# Tuning an antibody Fv against an EexN family lipoprotein

The target is an EexN family lipoprotein from Enterobacteriaceae. Its site consists of a glycine-rich loop and neighboring helices, which offer both charged and hydrophobic side chains.

Target sequence: MKSLKYILMGITVLTAAACNAEPEVKTAEWYMQHHDEVLAKYKECKAAQDNSYGGTGYSDDCKNVLKASNQIKDPDFIKALNKVRLEYAKEILNK

Starting Fv: VH: EVQLVESGGGLVKPGGSLKLSCAASGFTFSSYPMSWVRQSPEKRLEWVAEVSPDGSSTYYPDTLTGRFTISRDNAKNTLYLEMTSLRSEDTAMYYCASVLRLNTYWGQGTLVTVSA VL: DIVMTQSPSSLAVSVGEKVTMSCRSSQSLLDPNNGKYSLAWFQQKPGQSPKMLIYWAKYRNSGVPDRFTGSGSGTDFTLTISSVQAEDLAVYYCKQSLDNATFGGGTKLEIK

All structures and binding effects here come from computation rather than experiment. Numbering is sequential along each chain, without an antibody scheme, and residues marked heavy or light belong to the Fv.

In the starting model, target Tyr53 sits between the heavy and light domains, while CDR-H2 and CDR-L3 hydrogen-bond to its loop. CDR-L1 lies against the helices around target Lys46. Each trial is compared with the parent sequence, meaning the best design up to that point.

## CDR-H3, CDR-L3 and the flank of CDR-L1

Trial 1 combines heavy Leu100Gln in CDR-H3 with light Ser97Gly in CDR-L3, and the modelled interface improves. Before and after, the heavy position only grazes target Asn51, and the light position only grazes target Tyr53, Gly54 and Gly55. The contacts do not explain the gain, and neither swap can be credited alone. Both enter the parent sequence.

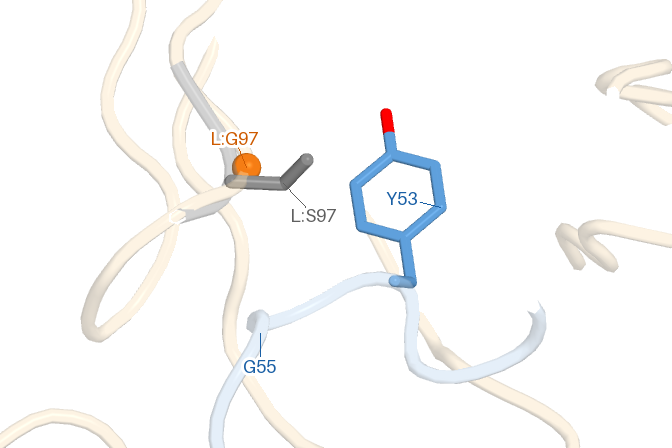
Light Ser97Gly is shown with the old side chain in gray, the new residue in orange and target Tyr53 and Gly55 in blue. Throughout, dashed lines are the polar contacts of just the one model drawn; only those that persist from model to model count as bonds in the text.

Trial 2, heavy Val99Tyr with heavy Leu102Ile, ranks lower. Within CDR-H3, the tyrosine keeps valine's contacts with target Asn51 and Tyr53, while the isoleucine keeps target Ile92 and adds target Lys95. However, heavy Ala97 and Thr104 lose target Tyr53, and heavy Arg101 loses target Lys95. The new shapes may unsettle the loop, and the pair is dropped.

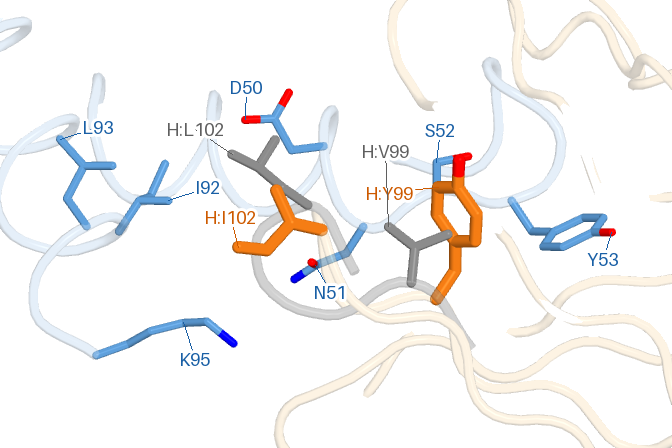
Heavy Val99Tyr and Leu102Ile appear with target residues including Asn51, Tyr53, Ile92 and Lys95.

In trial 3, light Lys36Leu in CDR-L1 is predicted to be advantageous. Neither residue makes a lasting contact with the target, so any explanation is indirect. Removing a positive charge from a loop that faces target Lys46 and Arg85 might help, or leucine might support the loop's shape. The swap is kept.

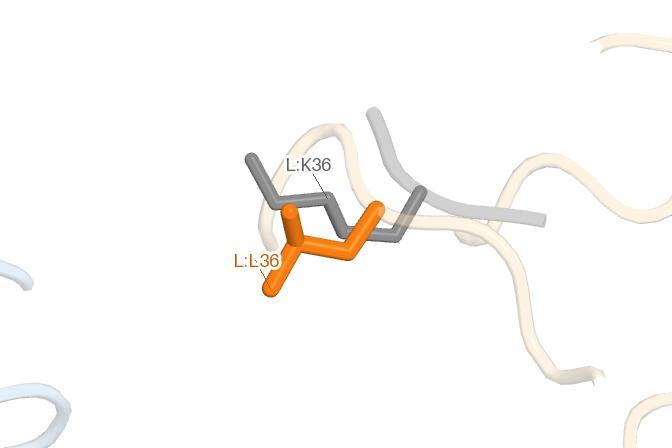
Light Lys36Leu is shown with no target residue close enough to draw.

Trial 4 makes heavy Leu102Gly, which is expected to reduce affinity. The leucine rests against target Asp50 and Ile92, whereas glycine holds neither, and neighboring heavy Arg101 loses target Ile92 too. Removing the side chain probably costs hydrophobic burial and loosens CDR-H3. Leucine stays.

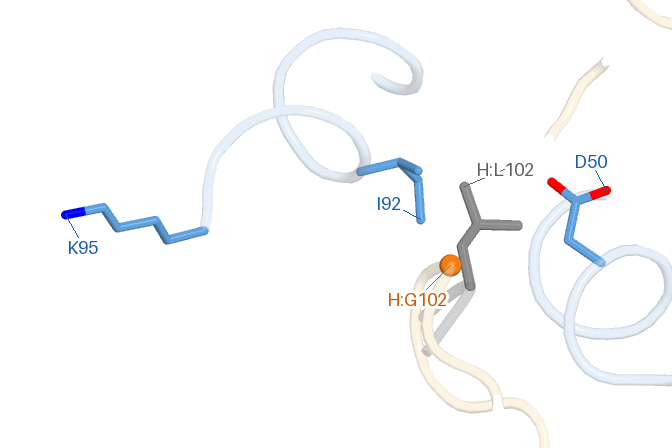
Heavy Leu102Gly is drawn with target Asp50, Ile92 and Lys95.

## The CDR-L1 tip and the pocket between the domains

Trial 5, light Pro32Lys, is predicted to be tolerated, ranking about level with the parent sequence. Proline sits against target Asn70, while lysine only brushes target Asn70 and Arg85. Elsewhere, heavy Leu102 picks up target Lys95. The proline contact seems dispensable, but the swap brings no clear gain and is not adopted.

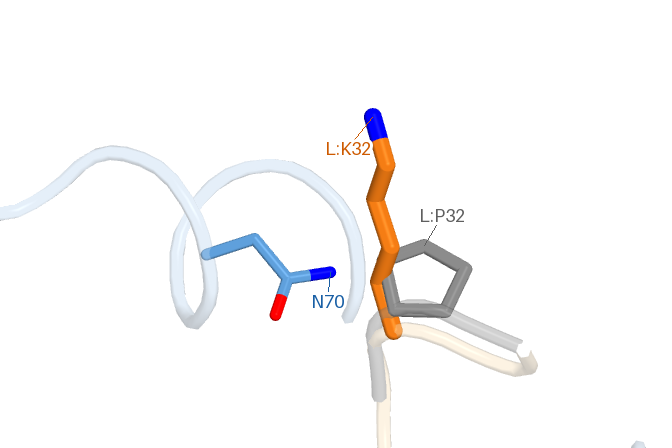
Light Pro32Lys is shown beside target Asn70.

With heavy Ser35Tyr in trial 6, the modelled interface deteriorates sharply. The small CDR-H1 serine lines the pocket for target Tyr53. Tyrosine still touches that residue, reaches target Ser52 and adds hydrogen bonds to the backbone of target Asn51 and Tyr53. Yet heavy Ala97 and Trp106 lose target Tyr53, and heavy Arg101 loses target Ile92. The added ring likely crowds the pocket, at a cost the new hydrogen bonds cannot repay. Serine is retained.

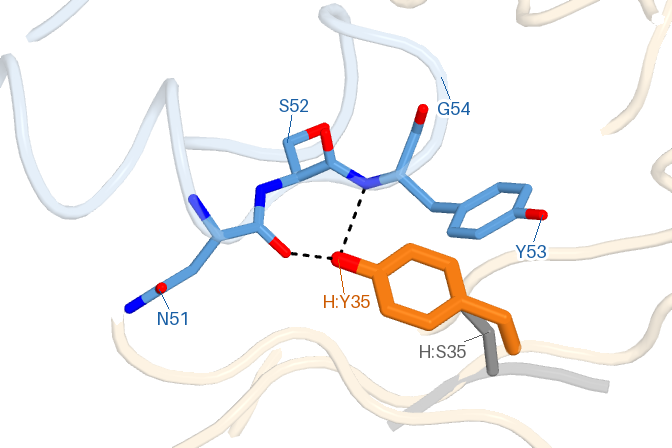
Heavy Ser35Tyr appears with target Asn51, Ser52, Tyr53 and Gly54.

Trial 7 introduces light Pro32Phe and ranks lower. Phenylalanine meets target Asn70 as proline does, but light Ala101 in CDR-L3 loses its contact with target Tyr53. Since lysine is tolerated here, the bulky aromatic ring is a likelier cause than the absence of proline. The parent sequence is unchanged.

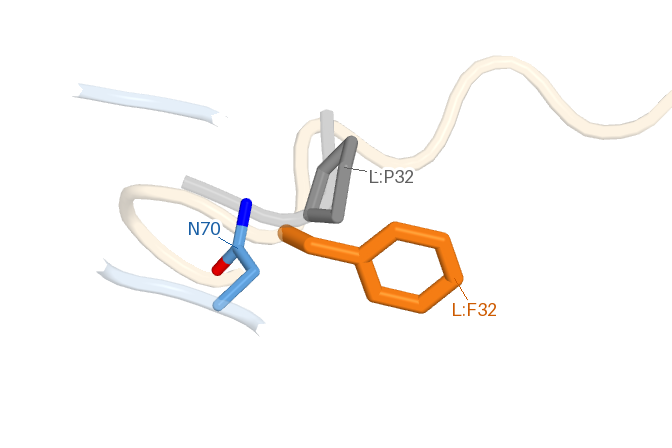
Light Pro32Phe is drawn next to target Asn70.

## Around the target loop and its neighboring helices

In trial 8, light Ala101Pro is predicted to destabilize the complex severely. This CDR-L3 alanine nestles against target Tyr53 and Gly54 and shares a backbone hydrogen bond with the glycine. The variant cannot be placed reliably on the target, so its contacts are unknown. Proline has no amide hydrogen and restricts the backbone, either of which could break the pairing. Alanine stays.

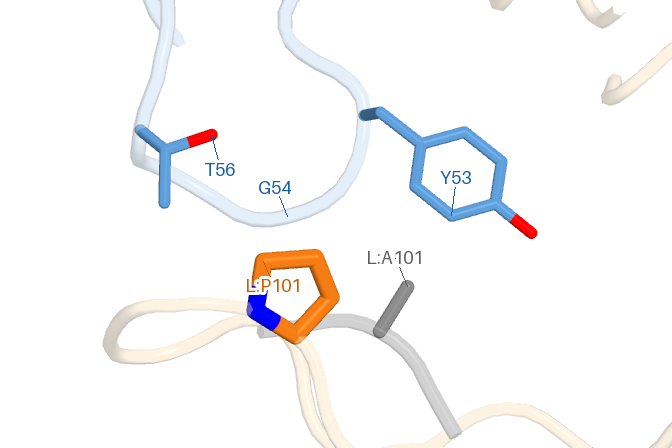
Light Ala101Pro is shown with target Tyr53, Gly54 and Thr56.

Trial 9 pairs heavy Val99Met with light Asn33Asp, a combination predicted to be damaging. Methionine preserves valine's contacts with target Asn51 and Tyr53, though heavy Thr104 loses the latter. Light Asn33 hydrogen-bonds through its backbone to target Tyr42 and Arg85, bonds to target Asn70 and lies against target Lys46 and Leu66. Aspartate gives these up for glancing contacts around target Tyr58 and the helix from Lys63 to Asn70.

Light Asp31 also loses its salt bridge to target Lys46 and moves away from target Asp50. New contacts form, including light Asp31 with target Gln49 and light Phe42 with target Tyr53, but apparently do not compensate. A displaced CDR-L1 is a plausible cause, although the trial does not separate the swaps. Neither is kept.

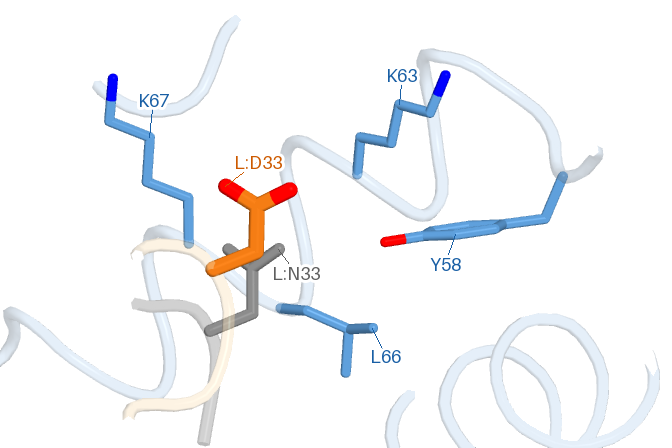
Light Asn33Asp is shown near target Tyr58, Lys63, Leu66 and Lys67, with the old binder laid onto the new pose.

Trial 10, light Leu98Val, leaves the ranking about the same. Leucine skims target Gly55 and Thr56, and valine skims these and target Gly54. This CDR-L3 side chain seems to contribute little directly, and the parent sequence keeps leucine.

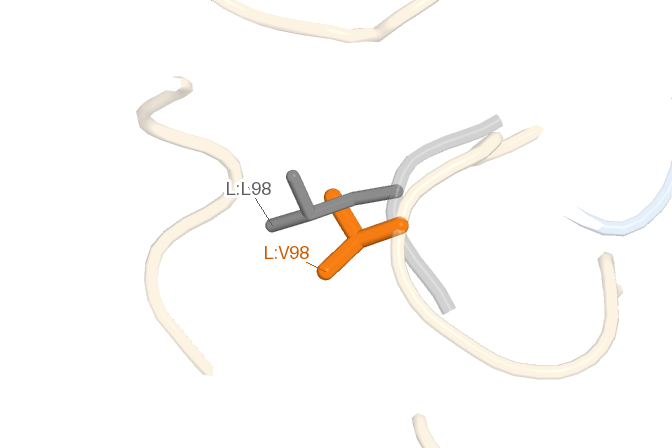
Light Leu98Val appears without target residues, as none is near enough to draw.

Trial 11 combines heavy Pro33Val with light Asp31Glu and ranks far lower. In CDR-H1, proline's contact with target Asn51 gives way to a valine contact with target Gly57. In CDR-L1, the longer glutamate keeps the salt bridge to target Lys46 and avoids the like charge of target Asp50.

Heavy Glu50 gains contacts along the target loop, but heavy Tyr32 loses target Asn51, heavy Arg101 loses target Ile92, and light Asn33 loses its hydrogen bond to target Tyr42. Such scattered changes suggest a shifted fit, which cannot be assigned to either swap alone. Both are discarded.

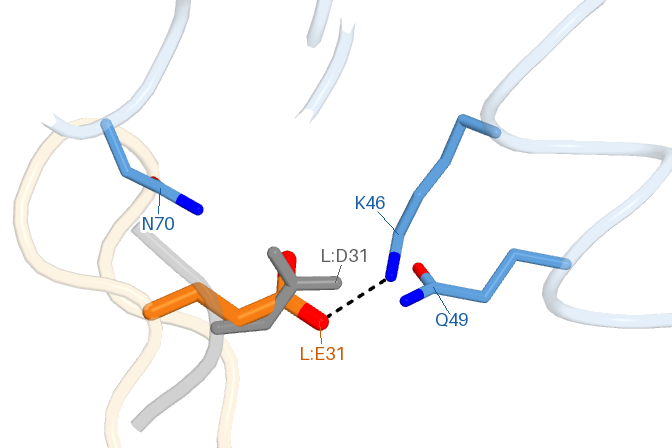
Light Asp31Glu is drawn with target Lys46, Gln49 and Asn70, with the old binder superimposed on the new pose.

In trial 12, light Asn100Pro is expected to reduce affinity. The CDR-L3 asparagine pairs backbone to backbone with target Gly54 and hydrogen-bonds to target Thr56, while proline scarcely reaches either. Light Asp99 picks up target Thr56, but light Ala101 loses target Tyr53. Proline probably distorts the backbone pairing as well as removing a polar side chain. Asparagine remains.

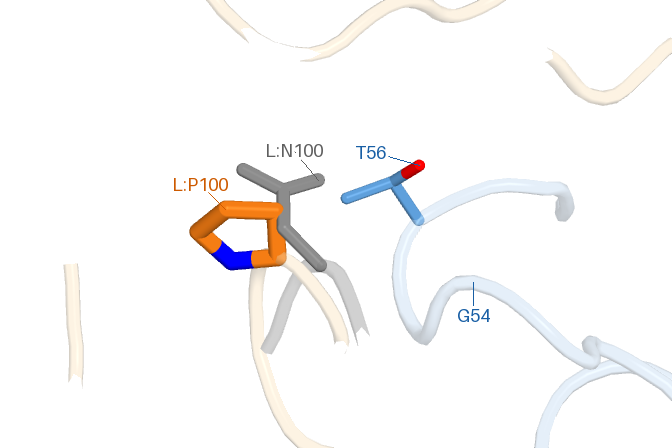
Light Asn100Pro is shown beside target Gly54 and Thr56.

## The helical surfaces of the site

Trial 13 makes light Tyr55Glu, which is predicted to be highly damaging. This framework tyrosine, just before CDR-L2, leans on target Leu93, and glutamate finds no stable partner. A charged carboxylate is presumably a poor substitute for an aromatic ring against a hydrophobic side chain. The swap is rejected.

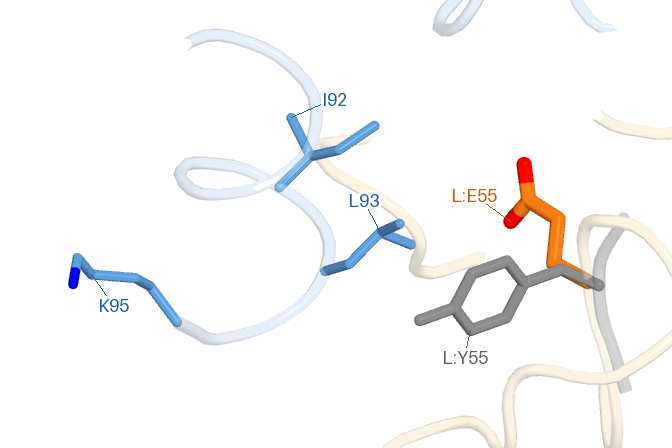
Light Tyr55Glu appears with target Ile92, Leu93 and Lys95.

Trial 14 makes light Asn34Asp, which is predicted to stabilize the complex substantially. Asparagine already lies against target Lys46, and the similarly shaped aspartate keeps that contact while adding a salt bridge. It also sits near the like charge of target Asp50, but light Asp31 no longer does and now hydrogen-bonds to target Gln49. Light Pro32 gains a backbone hydrogen bond to target Arg85, and light Tyr55 reaches target Ile92. The added attraction and closer fit seem to outweigh any repulsion, and the swap joins the parent sequence.

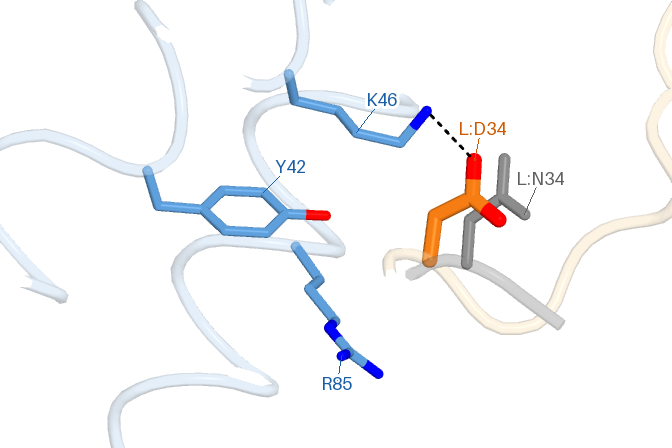
Light Asn34Asp is drawn with target Tyr42, Lys46 and Arg85.

With heavy Asn103Gln and light Tyr59Trp in trial 15, the modelled interface deteriorates markedly. The CDR-H3 asparagine touches and hydrogen-bonds to target Lys95, whereas the longer glutamine holds no steady contact. In CDR-L2, tryptophan meets target Leu93 as tyrosine does. Heavy Leu102 also loses target Asp50, heavy Thr104 loses target Tyr53, and light Tyr55 loses target Ile92. The missing hydrogen bond, the larger ring or both could be responsible. Neither swap is carried forward.

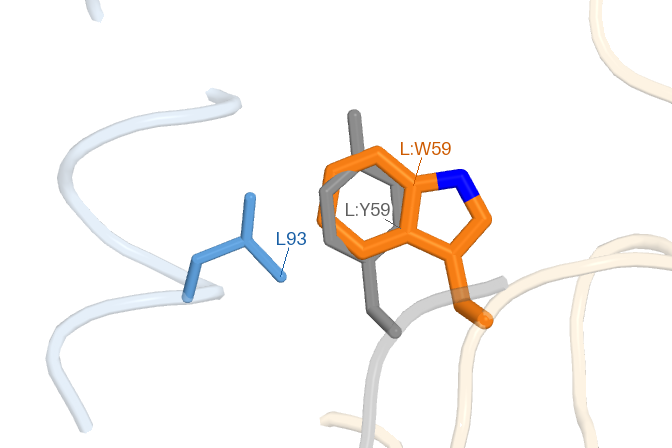
Light Tyr59Trp is shown next to target Leu93.

Trial 16, light Trp56Ile, is expected to reduce affinity greatly. The CDR-L2 tryptophan spans target Ala89, Ile92 and Leu93, and isoleucine keeps none of these contacts. Heavy Asn103 also loses its hydrogen bond to target Lys95, and light Tyr55 loses target Ile92. Because isoleucine is hydrophobic too, the reach and broad face of the ring probably matter. Tryptophan stays.

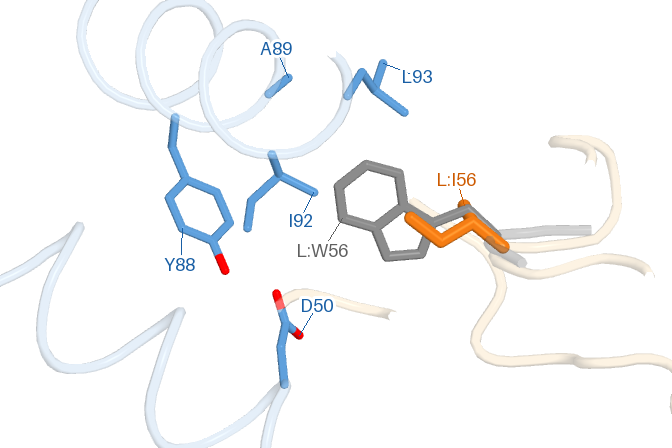
Light Trp56Ile appears with target Asp50, Tyr88, Ala89, Ile92 and Leu93.

## The whole interface

The best design is the one from trial 14, carrying heavy Leu100Gln and light Lys36Leu, Asn34Asp and Ser97Gly. It ranks far higher than the start, and its interface is predicted with confidence.

Final Fv: VH: EVQLVESGGGLVKPGGSLKLSCAASGFTFSSYPMSWVRQSPEKRLEWVAEVSPDGSSTYYPDTLTGRFTISRDNAKNTLYLEMTSLRSEDTAMYYCASVQRLNTYWGQGTLVTVSA VL: DIVMTQSPSSLAVSVGEKVTMSCRSSQSLLDPNDGLYSLAWFQQKPGQSPKMLIYWAKYRNSGVPDRFTGSGSGTDFTLTISSVQAEDLAVYYCKQGLDNATFGGGTKLEIK

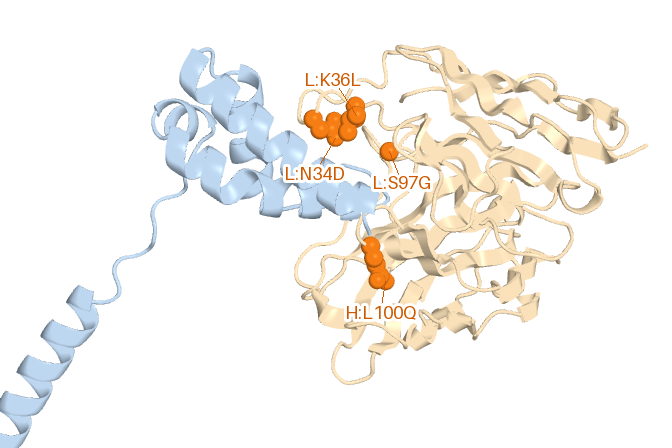
The final complex shows the target in pale blue and the binder in pale orange, with side chains that differ from the start as orange spheres.

The predictions favor a binder that leaves room for target Tyr53 between its domains. Small residues at heavy Ser35 and Ala97 line that pocket together with heavy Val37, Trp47, Val99, Thr104 and Trp106 and light Phe103. Heavy Glu50 and light Lys95, Asn100 and Ala101 hold the target loop through hydrogen bonds, while heavy Tyr32 and Pro33 cover target Asn51.

On the helices, the models prefer acidic side chains at light 31 and 34 facing target Lys46, with the neutral, hydrogen-bonding light Asn33 retained between them. The hydrophobic patch at target Ala89, Ile92 and Leu93 favors aromatic rings at light Tyr55 and Trp56 and an aliphatic side chain at heavy Leu102, with heavy Asn103 reaching nearby target Lys95.

The predictions argue against a large ring at heavy 35 or light 32, proline at light 100 or 101, and shrinking or charging the residues over the hydrophobic patch. Their clearest gain comes from adding a complementary charge where a side chain of the same shape already fits.